Substitutions in a nanobody against an Actinomycetes adenylyl-sulfate kinase

Target, adenylyl-sulfate kinase from Actinomycetes (possibly a single domain): MLIAFAGLPGTGKSTLARLVARRLPAAYLRVDAAEAGLIEAGLAAGPAGVGAAGYLVTGRLAGSCLDAGVAVVADAVNPVAEAREGWRRIAAAKGVPLLFVEVTCSDTALHRRRVEARETDLPVLPVPSWQQVVEREYEPWEGDRLVIDNIGAPEPQVERILAAASSPR

Starting nanobody, numbered sequentially rather than by an antibody scheme: QVQLVETGGGLVQPGGSLRLSCTASGFTLSSFITTWYRQAPGKQRELVAVINPDSSYINYTDSVRGRFTISRDNTKNMVYLQMNSLKPEDTAVYYCNVLFNFSWGQGTQVTVSS

Computed backbone of the complex, before any changes:
């Protein structure tokens, strides 16, 4: 099983992704961690130089986990159709079910507070300002996904995701 | 920046054949899942065929299955789409892309008309 998360910074996407991965259990694979590692290894000059490499590294690790029969939770913004398509190609090639989980935050004040209070465990990556989040390219979503509006406690949303993962389409 | 280059398009009669080629400048295709897409005027880009690095996984959209064959030659860093029994509905700009590449090539025009 491959569960691919999507959503802007500050929606609580990574919190939900980690909780879901713990419950399955699944390998928790984070595109930001791959990007940080590439920068720390000197393979990119900074976040702007990484391009799609974090997605490629994370996607290859996802493929290896799936080949070993390990479920995967992939944590990324997935802002454009090309990013979303990459997870579809991996799941199809490995013959596993795919669930997309798009995490939103419809309470703008809450979303802003989460962005502005965000701390990083990956200091080589910039923490986005609220304006950068608002202006970020995020294409309208087309196709099947579970939409989670993460404006309350996380536990009910984790249960919704786990229920969808037990009956993938 | 990675650049994909599609070639081999042209004008052909119904029932004819074309062979499209995909290569890239700045990286090696042999390590990547590669996909052919097409876009007809006024329509969204759609998946046509997929091949993984060792050719052990190949798939097609239903409308081309049995008529189109995707293949690769990793020694030449090339991926191909052999298109047989072409129909007017196959008229489109054809693109190749690789896993997680966010930039598109110019594509190659295929026109099937009598």
């Amino acid at each position: 099983m491959l569960i691919a998360f999507a959503g802007l910074p500050g929606t609580g996407k990574s919190t939900l992704a980690r909780l879901v991965a713990r419950r399955l259990p699944a390998a928790y694979l984070r595109v930001d961690a791959a990007e940080a590692g590439l920068i720390e290894a000197g393979l990119a000059a900074g976040p702007a130089g990484v391009g799609a490499a974090g997605y490629l590294v994370t996607g290859r690790l996802a493929g290896s986990c799936l080949d070993a029969g390990v479920a995967v939770v992939a944590d990324a913004v997935n802002p454009v159709a090309e990013a979303r398509e990459g997870w579809r190609r991996i799941a199809a090639a490995k013959g596993v079910p795919l669930l997309f989980v798009e995490v939103t935050c419809s309470d703008t004040a809450l979303h802003r507070r989460r962005v502005e209070a965000r701390e990083t465990d990956l200091p080589v990556l910039p923490v986005p300002s609220w304006q950068q989040v608002v202006e970020r390219e995020y294409e309208p979503w087309e196709g099947d996904r579970l939409v989670i509006d993460n404006i309350g406690a996380p536990e009910p949303q984790v249960e919704r995701i786990l229920a969808a993962a037990s009956s993938p389409r | 920046q990675v650049q994909l280059v599609e070639t081999g398009g042209g004008l052909v009669q119904p029932g004819g054949s074309l062979r499209l080629s995909c290569t890239a400048s700045g990286f090696t295709l042999s390590s990547f899942i590669t996909t052919w897409y097409r876009q007809a005027p006024g329509k969204q880009r759609e998946l046509v065929a997929v091949i993984n690095p060792d050719s052990s996984y190949i798939n097609y959209t239903d409308s081309v299955r049995g008529r189109f064959t995707i293949s690769r030659d990793n020694t030449k860093n090339m991926v191909y789409l052999q298109m047989n029994s072409l129909k007017p509905e196959d008229t489109a700009v054809y693109y190749c892309n690789v896993l997680f590449n966010f930039s598109w090539g110019q594509g190659t025009q295929v026109t099937v008309s009598s």

All structures and binding outcomes here come from computation, and none has been measured.

Trial 1. With the starting design as the reference, F32E replaces a CDR1 phenylalanine that rests against the target's Leu56. The substitution is predicted to impair binding severely, and no reliable complex emerges. A charged carboxylate is probably a poor partner for a leucine side chain, even with the target's Arg60 nearby.

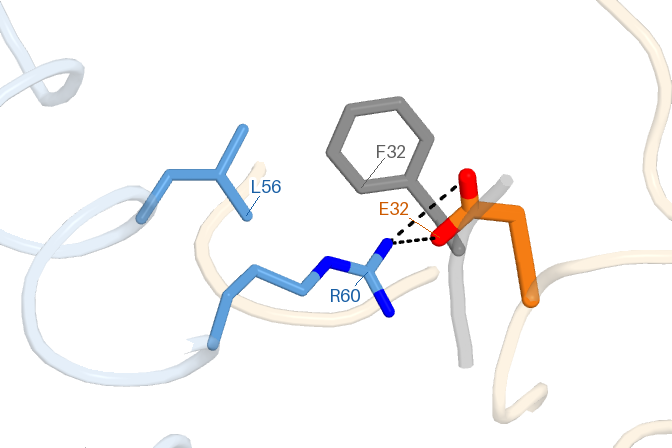
F32E beside target Leu56 and Arg60, with the old side chain in gray, the new one in orange and target residues in blue. Throughout, dashed lines are the polar contacts of just the one model drawn; the discussion ignores those that don't recur across predictions.

Trial 2. Y57N changes a CDR2 tyrosine that lies over the target's helical Ala92 and Ala93. Predicted binding falls sharply, and the nanobody cannot be placed with confidence. Alanines offer a low, nonpolar surface, which a broad ring likely covers better than a short polar amide.

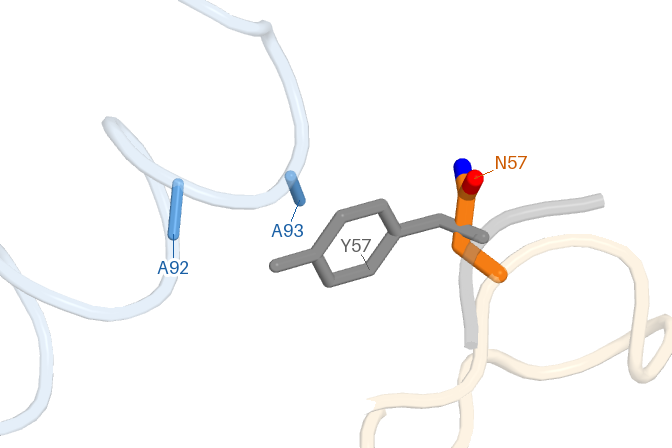
Y57N with target Ala92 and Ala93.

Trial 3. In CDR3, Phe102 sits among the target's Ala52, Tyr55, Val80, Glu82 and Ala83, and F102M swaps its ring for a flexible chain. This is predicted to impair binding greatly. There is no dependable structure to inspect, but methionine is also nonpolar, so the site seems to need a particular shape as well as hydrophobicity.

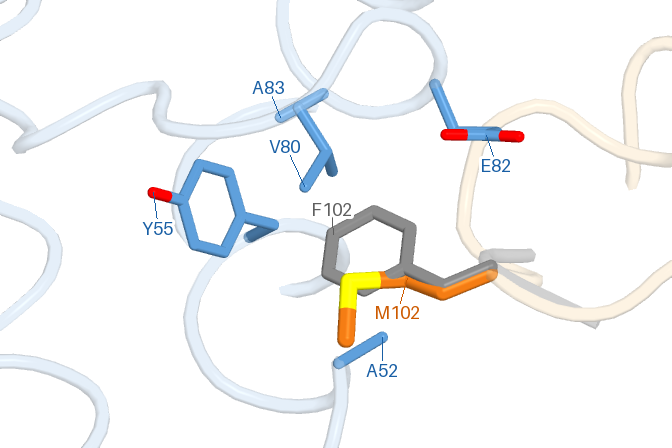
F102M laid onto the earlier design's pose, with target Ala52, Tyr55, Val80, Glu82 and Ala83.

Trial 4. F102H puts a different aromatic ring in place of the same phenylalanine, in that mostly nonpolar patch around target Tyr55 and Val80. Again the predicted loss of binding is large, and the binding mode is unresolved. Histidine is smaller and more polar, so it may fill the site poorly while costing more to strip of water.

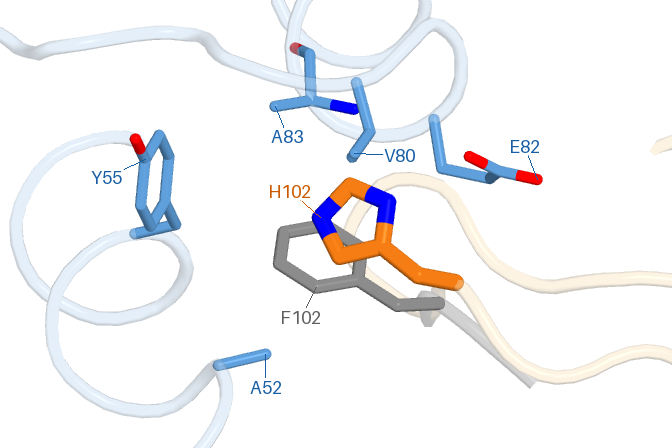
F102H overlaid on the earlier design's pose, among target Ala52, Tyr55, Val80, Glu82 and Ala83.

Trial 5. V50E alters a CDR2 valine that only grazes the target's Arg89. It is predicted to improve binding substantially, and the variant becomes the reference. Glu50 lies against Arg89 and forms a salt bridge with it, while the binder's Phe102 loses contact with target Tyr55. Giving the arginine an oppositely charged partner is the likely source of the gain.

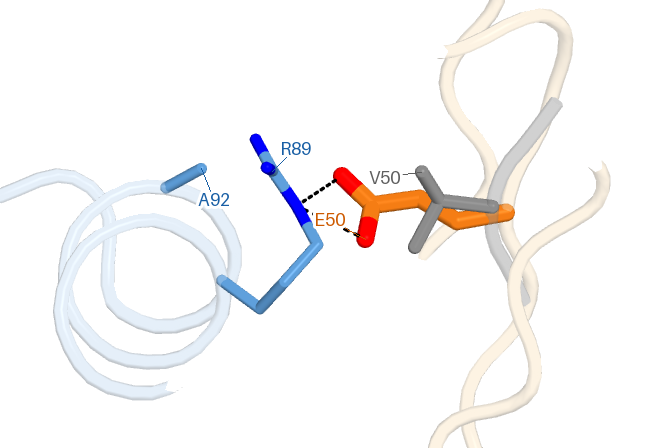
V50E with target Arg89 and Ala92.

Trial 6. E50D shortens that glutamate, which both packs and pairs with target Arg89, by one methylene. The change is predicted to improve binding further, so Asp50 is carried forward in the new reference. It keeps the salt bridge but gives up the packing. Elsewhere, the binder's Ile33 now presses against Arg89, and Phe102 regains target Tyr55. The shorter acid may hold the charge pair while letting the surrounding residues settle more closely.

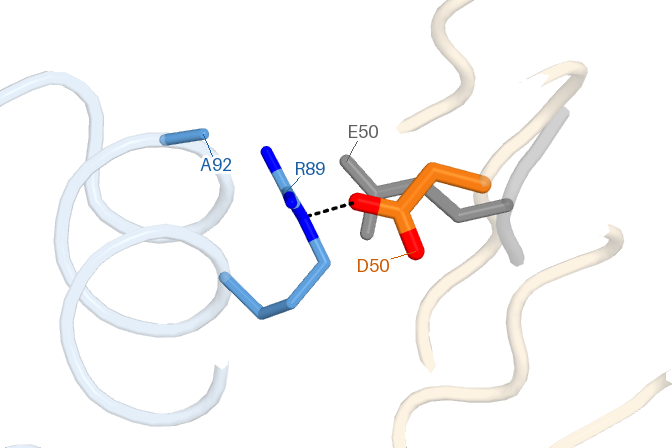
E50D with target Arg89 and Ala92.

Trial 7. F102Y adds a hydroxyl to the CDR3 ring that contacts target Ala52, Tyr55, Val80, Glu82 and Ala83. Against the Asp50 reference, this is predicted to impair binding heavily, and it yields no trustworthy arrangement of the two proteins. Taken with methionine and histidine, the result suggests a close fit around phenylalanine, with little room for an extra polar atom.

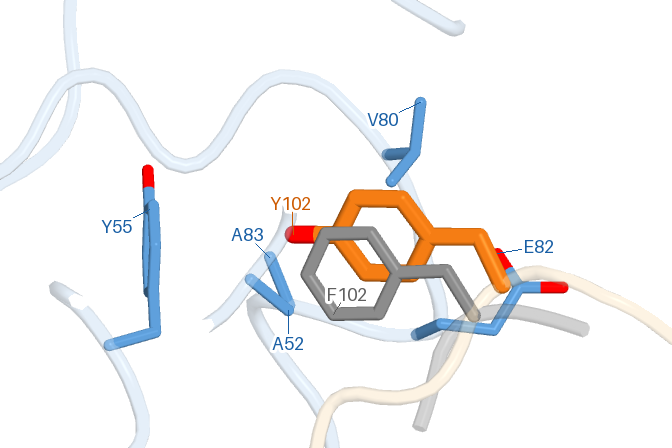
F102Y with target Ala52, Tyr55, Val80, Glu82 and Ala83.

Trial 8. Ile33 in CDR1 touches the target's Arg89 and Ala93, and I33A trims it to a methyl group. Binding is predicted to be much weaker. Ala33 only brushes Arg89, and although the binder's Thr35 gains a hydrogen bond to that arginine, two framework contacts disappear: Leu47 against Arg89, and the hydrogen bond from Tyr37 to target Glu85. Isoleucine's bulk probably helps seat this stretch of the target helix against the nanobody.

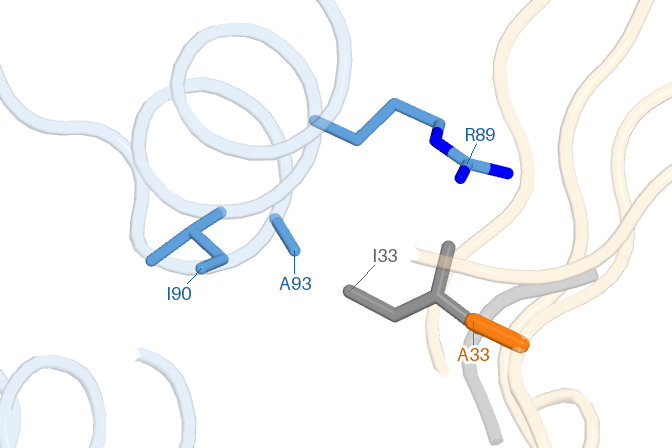
I33A with target Arg89, Ile90 and Ala93.

Trial 9. Y57V exchanges the tyrosine covering target Ala92 and Ala93 for a small, branched, nonpolar residue. A large drop in predicted binding follows. Val57 still reaches Ala93 but no longer meets Ala92. Being nonpolar is apparently insufficient when the side chain cannot span both alanines.

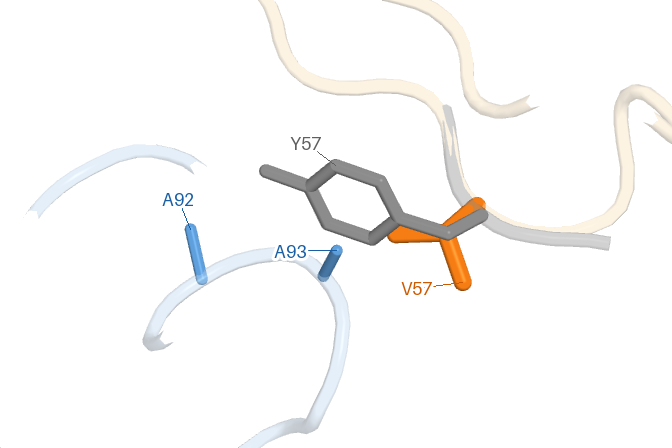
Y57V with target Ala92 and Ala93.

Trial 10. Y57T replaces the same tyrosine over the target's alanine pair with a valine-sized residue bearing a hydroxyl. It too is predicted to impair binding strongly. Thr57 retains only the Ala93 contact, just as valine does. The similar results point to lost reach and ring surface, which a hydroxyl on a short side chain does not make up for.

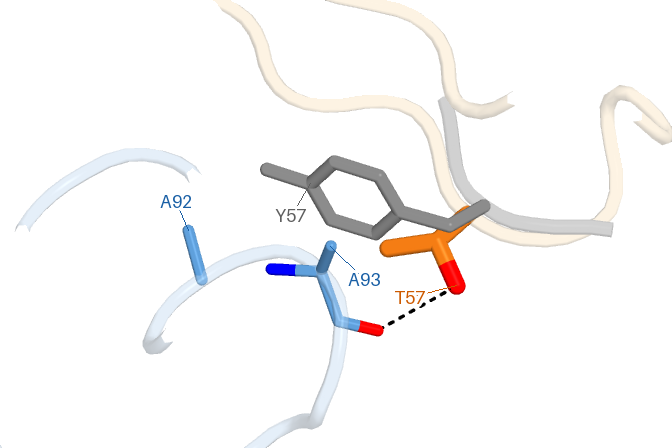
Y57T with target Ala92 and Ala93.

Trial 11. T35Q lengthens a CDR1 threonine that sits against the target's Arg89. The modelled binding is far poorer than that of the reference. Gln35 makes only glancing contact with target Glu85 and Arg89. The binder's Leu99 picks up Arg89, but Ile33 loses it, and Tyr37 loses both its hydrogen bond and its packing with Glu85. The longer side chain seems to unsettle its neighbors without making a good contact of its own.

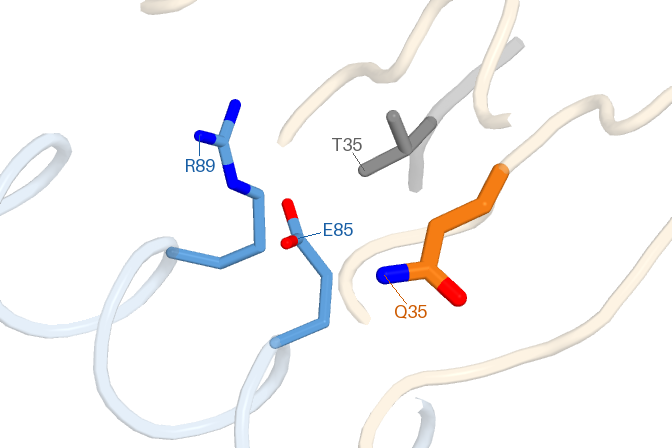
T35Q with target Glu85 and Arg89.

Trial 12. Phe100 in CDR3 nestles among the target's helical Tyr55, Leu56, Ala83, Gly86, Trp87 and Ile90, and F100Y gives it a hydroxyl. That small addition is predicted to impair binding drastically, leaving the complex uncertain. The target's glycine and alanine plausibly leave a hollow that just fits a phenyl ring, where a hydroxyl would be crowded or buried without a partner.

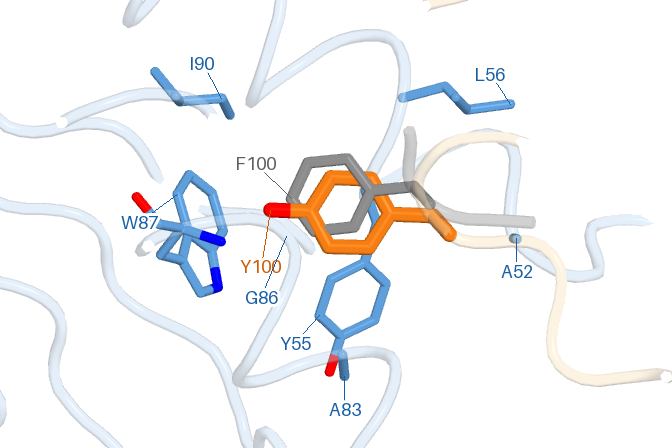
F100Y with target Ala52, Tyr55, Leu56, Ala83, Gly86, Trp87 and Ile90.

Trial 13. F100D substitutes a short acid for the phenylalanine held by target Leu56, Trp87, Ile90 and their neighbors. Predicted binding suffers badly, and no credible docking is found. Aspartate would presumably leave much of the hollow empty and put a charge against nonpolar walls, a very different setting from the arginine that faces binder position 50.

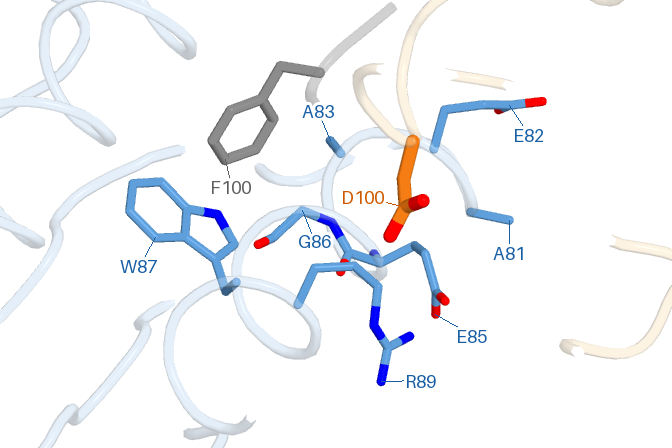
F100D laid onto the earlier design's pose, with target Ala81, Glu82, Ala83, Glu85, Gly86, Trp87 and Arg89.

Trial 14. D50W replaces the aspartate that forms the salt bridge to target Arg89 with a large aromatic residue. This is predicted to impair binding by a wide margin, and the model gives no secure placement. Tryptophan can stack on arginine in other settings, but here it removes the charge pair and may be too bulky for a position that accommodates valine, glutamate and aspartate.

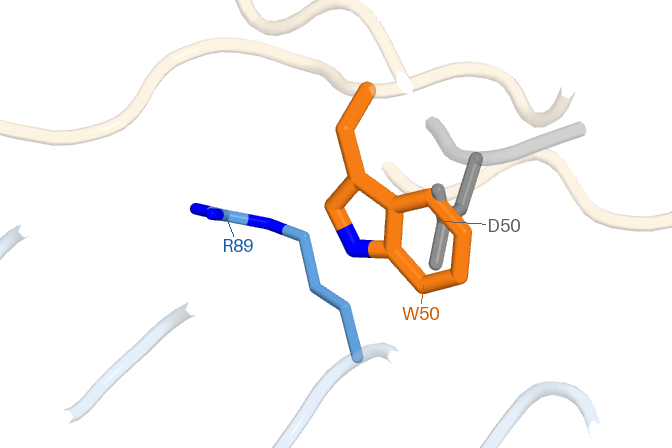
D50W with target Arg89.

Trial 15. Y57E puts an acid in place of the ring lying across target Ala92 and Ala93. The prediction is a steep loss of binding, with the nanobody's orientation in doubt. Glutamate is longer than asparagine, valine or threonine, but it likely cannot replace a flat ring, and the alanines offer nothing to balance its charge.

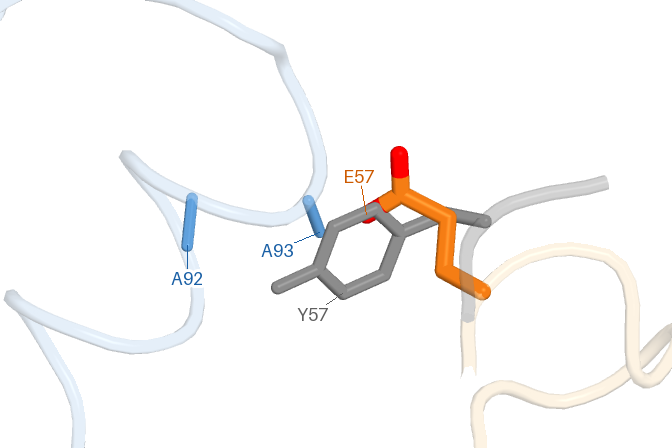
Y57E with target Ala92 and Ala93.

Trial 16. F100W enlarges the ring that sits between the target's Tyr55 and Leu56 on one side and Ala83, Gly86, Trp87 and Ile90 on the other. It is predicted to impair binding severely, with no convincing complex to examine. The indole is probably too large, which agrees with the tyrosine and aspartate results in suggesting a snug, nonpolar pocket.

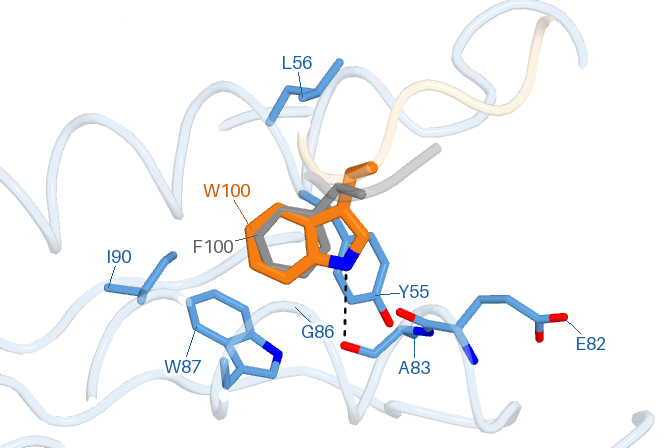
F100W with target Tyr55, Leu56, Glu82, Ala83, Gly86, Trp87 and Ile90.

The best design overall is the reference from trial 6, which differs from the start only by V50D, reached by way of glutamate. It is predicted to bind far better than the starting nanobody, and its interface is modelled with confidence.

Final sequence: QVQLVETGGGLVQPGGSLRLSCTASGFTLSSFITTWYRQAPGKQRELVADINPDSSYINYTDSVRGRFTISRDNTKNMVYLQMNSLKPEDTAVYYCNVLFNFSWGQGTQVTVSS

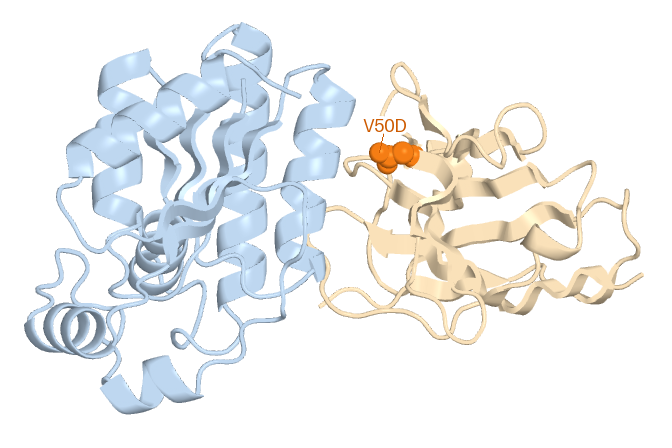
The whole final complex, with the target in pale blue, the binder in pale orange and the side chain that differs from the start as orange spheres.

For this target, the predictions favor a close nonpolar fit against its helices together with an acid facing Arg89. Binder positions 100 and 102 do best with phenylalanine, the first in the hollow by target Gly86 and Trp87 and the second by Tyr55 and Val80. Binder Phe32 covers target Leu56, and Tyr57 spans Ala92 and Ala93. At binder position 50, aspartate is preferred to glutamate, and both to valine or tryptophan. Around the same target arginine, the predictions favor the bulk of the binder's Ile33 and the compactness of its Thr35.

Other binder residues contribute contacts but are untested: Ser31 makes a backbone hydrogen bond to target Arg60, Tyr37 and Trp104 hydrogen-bond to Glu85 and Glu82 respectively, Leu47 leans on Arg89, and Leu99 lies against Gly86 and Ile90.

The changes to avoid, as far as these predictions go, are acids at binder positions 32, 57 and 100, smaller side chains at 33 and 57, and bulkier ones at 35 and 50. Even seemingly conservative replacements for the two CDR3 phenylalanines are disfavored.